Mutating an antibody Fv against a PTS transporter subunit

The target is subunit IIA of the PTS galactosamine/N-acetylgalactosamine transporter from Anaerosalibacter massiliensis: MIKLIGIIIVGHGEFAKGLISSVDVIAGEQKYLQGVEFRLDHSTEDLENNIKKKIETMKECSGLLFLTDIVGGTPFKTCVLLSQDIKNSKVLSGVNLSILLEAIMQKNTKDIEALKENIIKIGKEGIVSFDLKEMK

The starting Fv has heavy (HC) and light (LC) variable domains: VH: EVQLVESGGGLVQPGGSLRLSCAASGFTISDYAMHWVRQAPGKGLEWVASIDIGYGDTYYADSVKGRFTISADTSKNTAYLQMNSLRAEDTAVYYCARSPESKILPNYLAYWGQGTLVTVSS VL: DIQMTQSPSSLSASVGDRVTITCRASQSISFFLAWYQQKPGKAPKLLIYSADNLESGVPSRFSGSRSGTDFTLTISSLQPEDFATYYCQQYSRGIFTFGQGTKVEIK

Backbone model:
């Protein structure tokens, strides 16, 4: 077992592919970072099987973090149900690039609960509005 | 090499008690889930109990709840099954089994011991 | 709790035959299903985990599949060493349930 949290991004369409593409540009290719797409022609069973394949690439990890697009969506619900049988796992919804980048920077840990709490904080703090009129 | 050796089986009267041991070698049991599965003569497999030693979580089949206790002694690298209030239907070969090597994989029964026979008879 | 209904209870087959064994779960268990082989007087041996993943060292003639709550073990060309009893087992939600077993005998 290695001291590293694996990350699986699960979302509708190309949500996961798009986020990983952005990471590739900003931080380069990352180990133990995988995406799963939920497409129009997929059943829930198809999604489960595709997630299973990615979990199998991460069996050396100390924990598993599922990052999903929208609360209550099929990717989120599927990951929540799977996490009941995958020890040392956590599921987030509403994921943005700030959450993902912070998760990548902090994944060398055994404390998945602290990781989860920290990246939620960073993700919320990264959602800002700026108006030049307010600078005066 | 992963090895699991059960011991402590034997003949016991109904209402009696018996403690089974599962001595592990080739790995440290605190990193895994350990399981007991039994098989009555000529019958199929029945899960009995599990312990996730690192987290201390225990699980029991309804047929043994309140009568059997699974435990572990990490200093001896050994899991135990304490069986109380034994009944004739508890007669079986008792197998010890271990989960897969990964912390994130589910707890299917990757490795098995050779079993120890428990006979509950007057 | 979750019931596993395994069929058939026994079958007779010849060397070289394609053999299929099925298990049905009483409720969804996702892919958390294993298959075991047991020969007389021996401990069970893991063949397949996660419905369709072949355990290391198990011959490729063994395969598993899933459709909903129906699971199938297939032996594509039965060999003399494959005459044994086979069990499915669900391992969802921290509790385990075995099917009743299928005895594969020489015809």
């Amino acid at each position: 077992m290695i001291k590293l949290i694996g990350i699986i991004i699960v979302g509708h369409g190309e949500f996961a592919k798009g986020l990983i593409s952005s990471v590739d540009v900003i931080a380069g290719e990352q180990k133990y970072l995988q995406g799963v797409e939920f497409r129009l022609d997929h059943s829930t069973e198809d999604l489960e099987n595709n997630i299973k394949k990615k979990i199998e690439t991460m069996k050396e990890c100390s924990g598993l973090l599922f990052l999903t697009d929208i609360v209550g969506g099929t990717p989120f619900k599927t990951c929540v149900l799977l996490s009941q049988d995958i020890k040392n796992s956590k599921v987030l919804s509403g994921v943005n690039l700030s959450i993902l980048l912070e998760a990548i920077m902090q994944k060398n840990t055994k404390d998945i609960e602290a990781l989860k709490e920290n990246i939620i904080k960073i993700g919320k703090e990264g959602i800002v509005s700026f108006d030049l009129k307010e600078m005066k | 090499e992963v090895q699991l050796v059960e011991s402590g089986g034997g003949l016991v009267q109904p209402g009696g008690s018996l403690r089974l041991s599962c001595a592990a070698s080739g790995f440290t049991i605190s990193d895994y889930a350990m399981h007991w599965v039994r098989q009555a003569p000529g019958k199929g497999l029945e899960w009995v109990a599990s312990i996730d030693i690192g987290y201390g979580d225990t699980y029991y089949a309804d047929s043994v709840k309140g009568r059997f206790t699974i435990s572990a002694d990490t200093s001896k690298n050994t899991a135990y099954l304490q069986m109380n209030s034994l009944r004739a239907e508890d007669t079986a070969v008792y197998y010890c089994a271990r989960s897969p090597e990964s912390k994130i994989l589910p707890n299917y029964l990757a490795y098995w011991g050779q079993g120890t026979l428990v006979t509950v008879s007057s | 709790d979750i019931q596993m209904t395994q069929s058939p209870s026994s079958l007779s087959a010849s060397v070289g035959d394609r053999v299929t064994i099925t298990c049905r779960a009483s409720q969804s268990i996702s892919f958390f299903l294993a298959w075991y082989q047991q020969k007389p007087g021996k401990a069970p041996k893991l063949l397949i985990y996660s419905a369709d993943n072949l355990e290391s060292g198990v011959p490729s003639r063994f395969s598993g599949s899933r459709s909903g709550t129906d699971f199938t073990l297939t032996i594509s060309s039965l060999q003399p060493e494959d005459f044994a009893t086979y069990y499915c087992q669900q391992y969802s939600r921290g509790i385990f349930t075995f099917g009743q077993g299928t005895k594969v005998e020489i015809k």

The site spans the helix from Glu45 to Glu56, the loop and strand through Leu64, and the stretch from Leu82 to Asn88. Antibody residues are marked HC or LC and numbered sequentially along each chain; unmarked residues are the target's. All structures and binding effects here are computed, not measured.

1. What does LC Tyr91→Phe do in CDR-L3? It is predicted to strengthen binding and becomes the current lead. The tyrosine only grazes Asp85, whereas phenylalanine rests against it, perhaps fitting closer without the hydroxyl. LC Ser50 gains contact with Lys52, though LC Ser92 loses its hydrogen bond to Asp85.

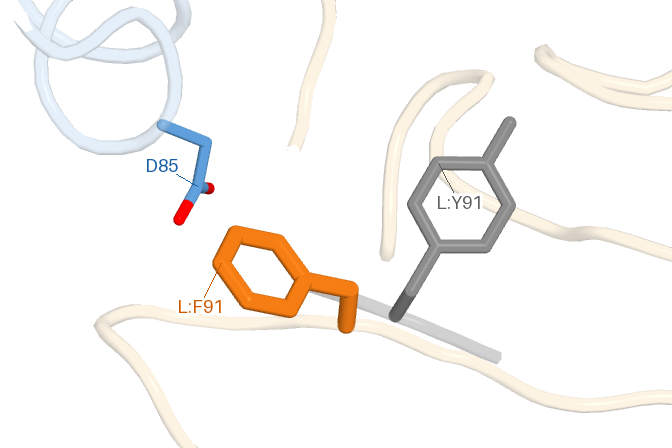
LC Tyr91→Phe beside Asp85, with the old side chain gray, the new one orange and target residues blue. Dashes in these pictures mark polar contacts in a single prediction; only those that persist from model to model count as bonds in the text.

2. How does the framework mutation LC Tyr49→Ile fare? It ranks about level with the current lead and is not kept. Tyrosine hydrogen-bonds to Glu56 and Lys59, while isoleucine just brushes Lys59, and LC Asn53 loses its bond to Lys52. These polar contacts seem to contribute little overall.

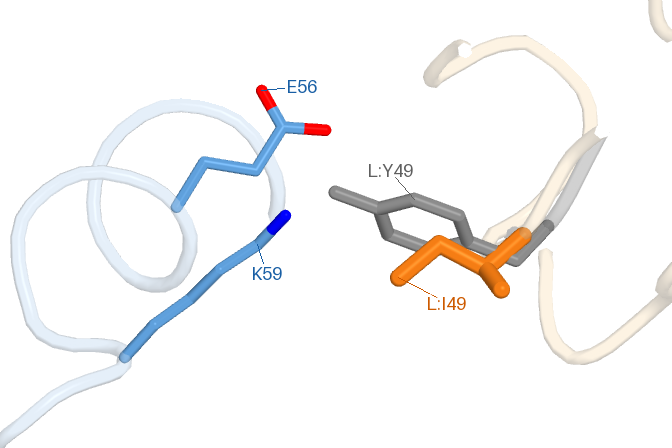
LC Tyr49→Ile with Glu56 and Lys59.

3. What follows from HC Ser102→Leu in CDR-H3? Predicted affinity is far lower. Serine lies against Lys59 and hydrogen-bonds to its backbone. Leucine's side chain cannot make that bond and may be too bulky, but the mutant cannot be placed reliably enough to tell.

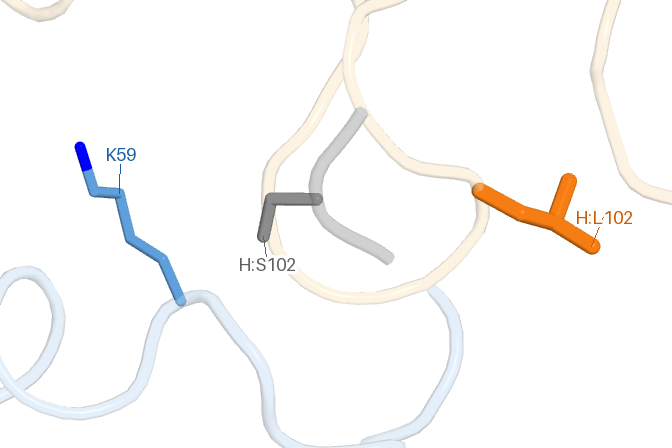
HC Ser102→Leu near Lys59, overlaid on the earlier design's pose.

4. What about HC Ile104→Arg with LC Ser50→Trp? The pair scores far below the current lead, with no dependable binding arrangement. The isoleucine nestles among Ile55, Met58, Lys59, Gly63 and Leu64, and the serine touches Lys52. A charge in that largely nonpolar patch or a big ring beside Lys52 could be responsible.

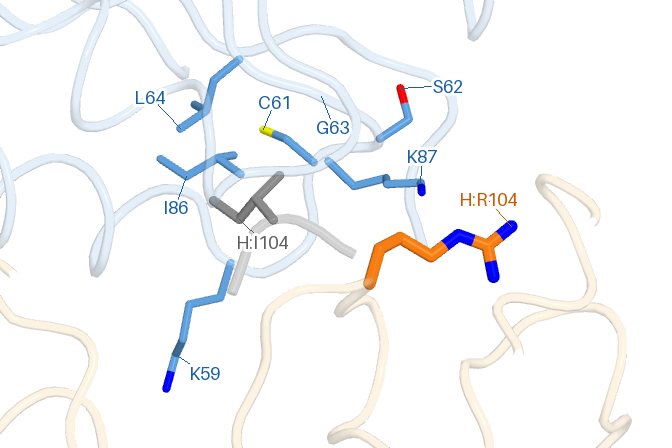
HC Ile104→Arg overlaid on the earlier pose, with Lys59, Cys61 to Leu64, Ile86 and Lys87.

5. How does HC Glu101→Pro combine with LC Phe91→Tyr? The result ranks far worse. Restoring tyrosine loosens the contact with Asp85 again, although the LC Ser92 hydrogen bond returns. HC position 101 has no lasting target contact either way, yet HC Tyr55 and HC Asp57 let go of Lys87. Proline may reshape CDR-H3, adding to the cost of undoing the first mutation.

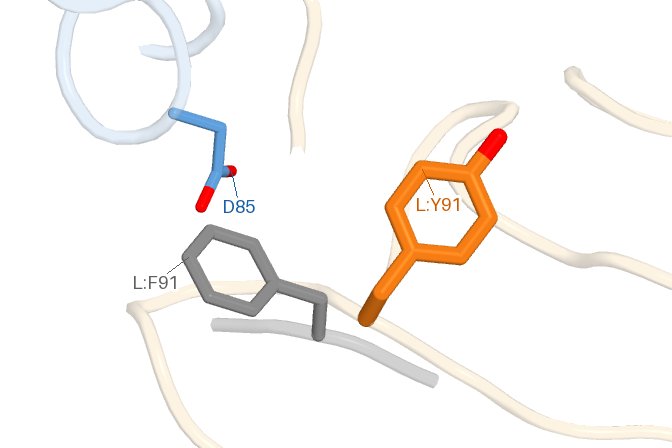
LC Phe91→Tyr beside Asp85.

6. What happens with HC Leu105→Tyr and LC Phe32→Gly? Together they are predicted to weaken binding. The tyrosine keeps leucine's contact with Lys59 and adds a hydrogen bond to Glu56. Glycine, however, removes the ring covering Leu82 and Asp85, and LC Ser30 loses its bond to Glu48. The lost packing plausibly outweighs the gain.

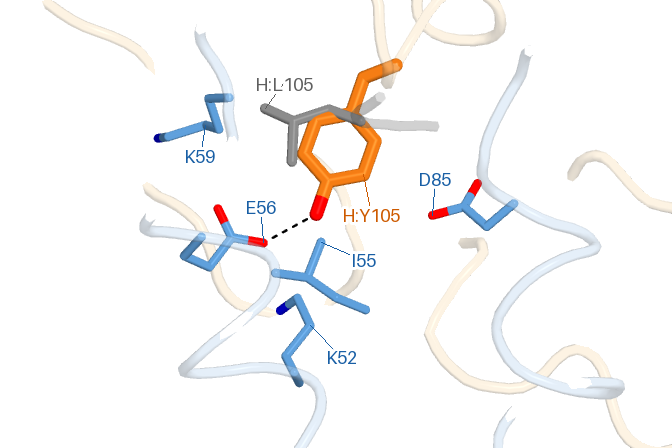
HC Leu105→Tyr with Lys52, Ile55, Glu56, Lys59 and Asp85.

7. What is the effect of LC Phe31→Tyr in CDR-L1? Predicted affinity is essentially unchanged, so the current lead stays. Both rings lie against Lys52 and Leu82; tyrosine gives up contact with Glu48, and its hydroxyl finds no target partner.

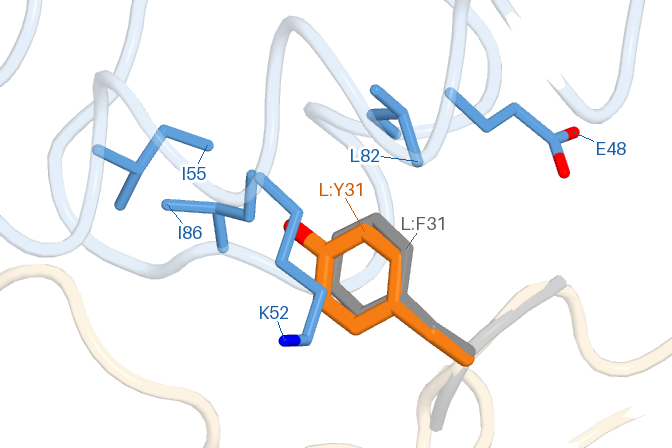
LC Phe31→Tyr among Glu48, Lys52, Ile55, Leu82 and Ile86.

8. Where do LC Ser50→Pro and LC Phe91→Asn leave the design? It scores below the current lead. Proline retains the Lys52 contact and adds a backbone hydrogen bond, but asparagine hardly reaches Asp85. Lys87 trades its salt bridges with HC Asp52 and HC Asp57 for hydrogen bonds to CDR-H3, possibly a poor exchange.

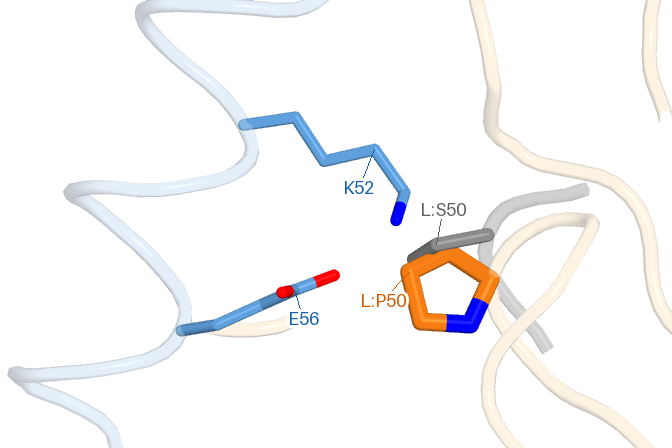
LC Ser50→Pro with Lys52 and Glu56.

9. What comes of HC Leu105→His with LC Asp52→Trp? The combination is computed to be strongly unfavorable, and its pose is uncertain. It replaces the leucine touching Lys59 and removes the aspartate's salt bridge to Lys52. Losing that charge pair may matter, but neither mutation is tested alone.

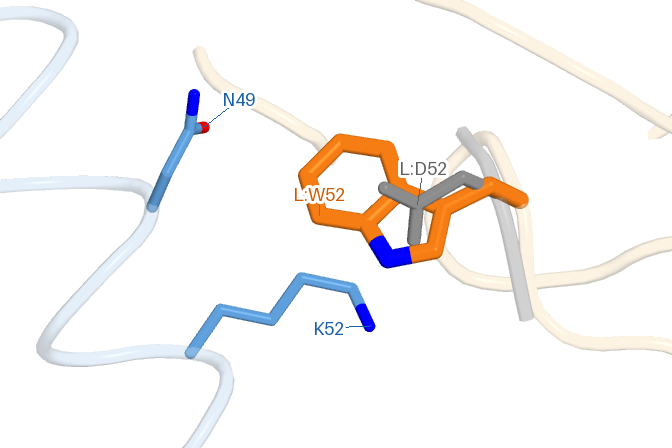
LC Asp52→Trp overlaid on the earlier pose, with Asn49 and Lys52.

10. And HC Leu105→Phe with LC Arg93→Asp? This mutant ranks worse. Phenylalanine touches Ile55 as well as Lys59. Aspartate preserves the backbone hydrogen bond to Asp85 but loses arginine's bond to Gln84, and its negative charge may sit poorly near Asp85.

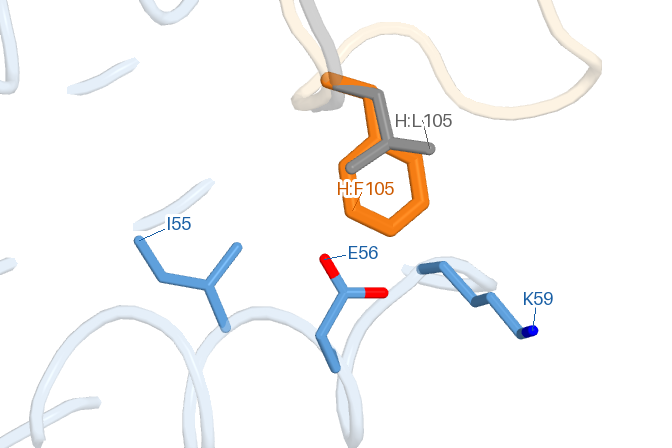
HC Leu105→Phe with Ile55, Glu56 and Lys59.

11. What do HC Ile53→Leu and HC Pro100→Gly bring? Predicted affinity is higher, and both pass into the current lead. Neither position holds a steady target contact, but HC Ile104 shifts from Met58 toward Ile86, and HC Ser102 loses its bond to the Lys59 backbone. Glycine may let CDR-H3 settle differently, though the credit cannot be divided.

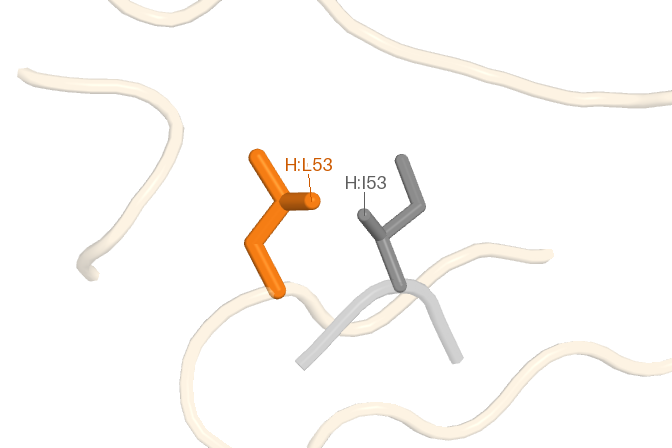
HC Ile53→Leu, with no target residue near enough to draw.

12. How do HC Lys103→Leu, HC Ile104→Asp and LC Arg93→Asn perform? They are predicted to weaken binding sharply, leaving no trustworthy pose. The lysine only skims the target, whereas the arginine bonds to Gln84 and the isoleucine now sits among Ser62, Gly63, Leu64, Ile86 and Lys87. Burying aspartate there is a likely cost.

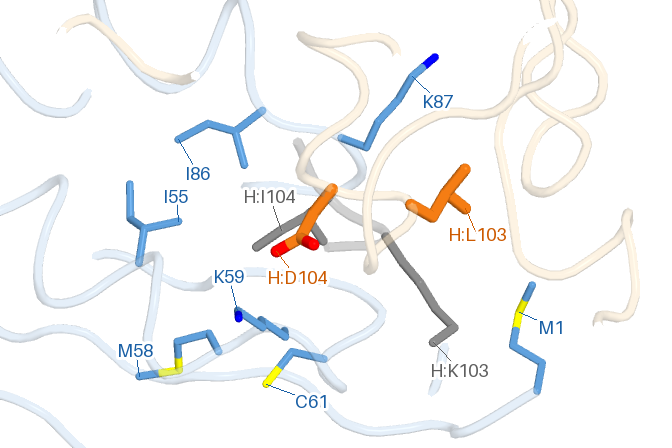
HC Ile104→Asp and HC Lys103→Leu overlaid on the earlier pose, with target residues including Ile55, Lys59, Ile86 and Lys87.

13. What results from HC Asp57→Glu, HC Ser102→Trp and HC Ile104→Arg? The mutant ranks far worse and cannot be positioned with confidence. Glutamate keeps the charge that pairs with Lys87, so suspicion falls more on the large ring replacing serine beside Lys59 and the charge replacing the nonpolar isoleucine.

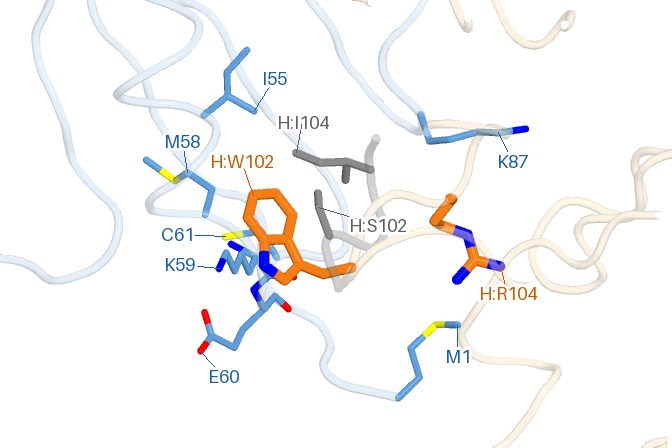
HC Ile104→Arg and HC Ser102→Trp overlaid on the earlier pose, with target residues including Ile55, Met58, Lys59 and Lys87.

14. What does HC Tyr108→Arg change in CDR-H3? It scores on a par with the current lead and is set aside. Tyrosine has no persistent target contact, and arginine only just reaches Glu56, while LC Phe32 slips off Leu82.

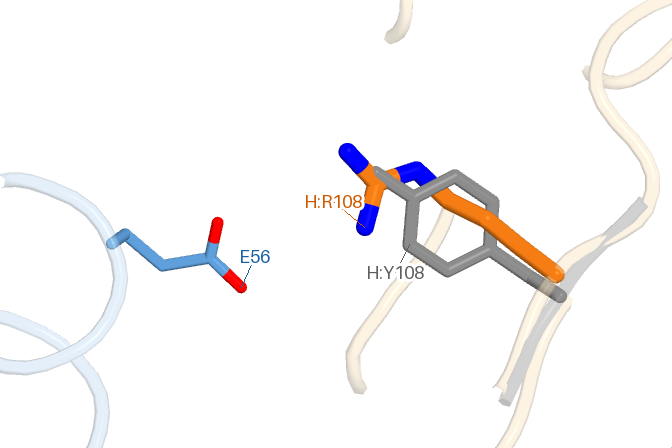
HC Tyr108→Arg near Glu56.

15. How does HC Ile29→Val in CDR-H1 compare? It is computed to be about neutral and is not retained. Neither side chain engages the target steadily, so trimming one carbon presumably matters little.

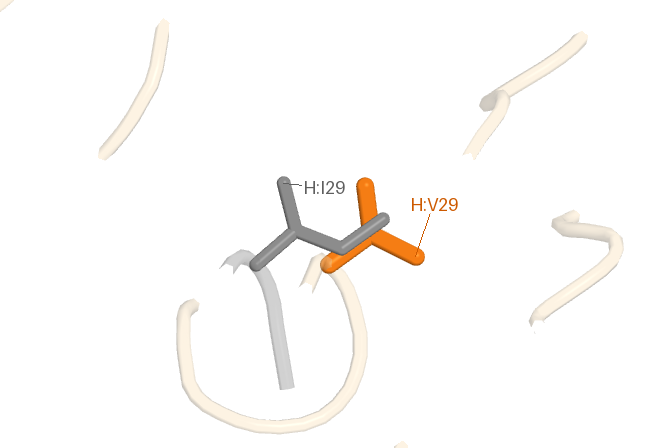
HC Ile29→Val, with no target residue within drawing range.

16. What if HC Ile29→Val, HC Gly56→Asp and HC Tyr108→Arg come together? The mutant ranks better and takes the lead. The arginine now forms a salt bridge with Glu56, despite the like charge of nearby Lys59. HC Leu105 and LC Ser50 also engage Glu56, and HC Tyr55 meets Ser62, while LC Asn53 releases Glu56 and LC Phe32 leaves Leu82. The valine and aspartate make no steady target contact. Since valine and arginine are each neutral alone, the aspartate may help indirectly, or the gain may need the combination.

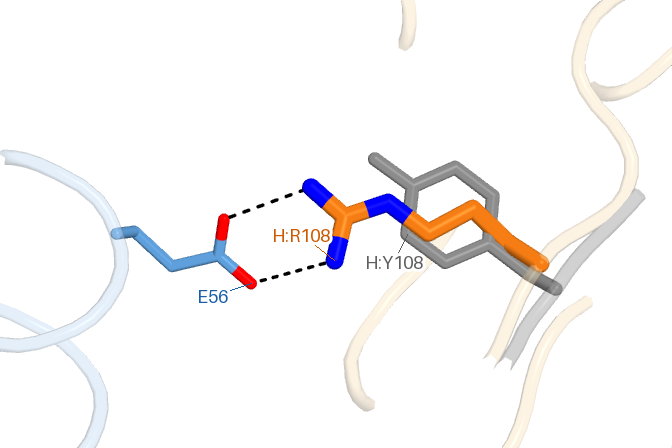
HC Tyr108→Arg with Glu56.

This last mutant is the best overall and ranks far above the start, with a confidently predicted interface. It carries LC Tyr91→Phe, HC Ile29→Val, HC Ile53→Leu, HC Gly56→Asp, HC Pro100→Gly and HC Tyr108→Arg.

Its sequences are: VH: EVQLVESGGGLVQPGGSLRLSCAASGFTVSDYAMHWVRQAPGKGLEWVASIDLGYDDTYYADSVKGRFTISADTSKNTAYLQMNSLRAEDTAVYYCARSGESKILPNRLAYWGQGTLVTVSS VL: DIQMTQSPSSLSASVGDRVTITCRASQSISFFLAWYQQKPGKAPKLLIYSADNLESGVPSRFSGSRSGTDFTLTISSLQPEDFATYYCQQFSRGIFTFGQGTKVEIK

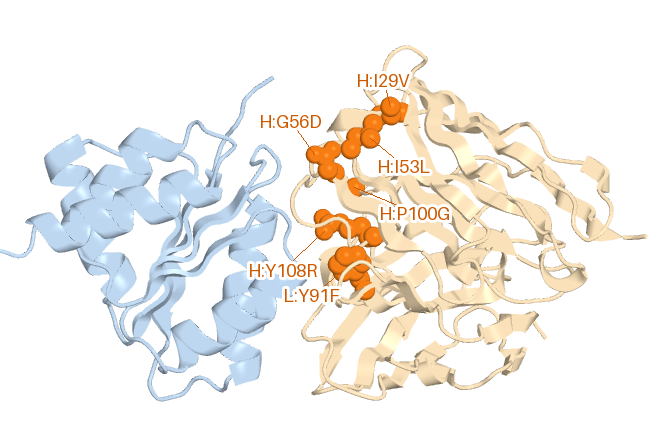
The final complex, with the target pale blue, the antibody pale orange and side chains that differ from the start as orange spheres.

For this target, the predictions favor a nonpolar side chain at HC Ile104, set among Ile55, Leu64 and Ile86, with HC Leu105 alongside. They favor aromatic rings at LC 31, against Lys52 and Leu82, and at LC 32 and LC 91, against Asp85; at LC 91, phenylalanine outranks tyrosine. Complementary charges surround these contacts: HC Asp52 and HC Asp57 for Lys87, LC Asp52 for Lys52, LC Arg66 for Glu48 and, in the final combination, HC Arg108 for Glu56. LC Arg93 supplies hydrogen bonds to Gln84 and Asp85.

The predictions disfavor bulk at HC 102, where leucine alone is very costly. Charge at HC 104, proline at HC 101, removal of the LC 32 ring and loss of the lysine salt bridges also look best avoided, although that evidence comes only from mutants with several changes.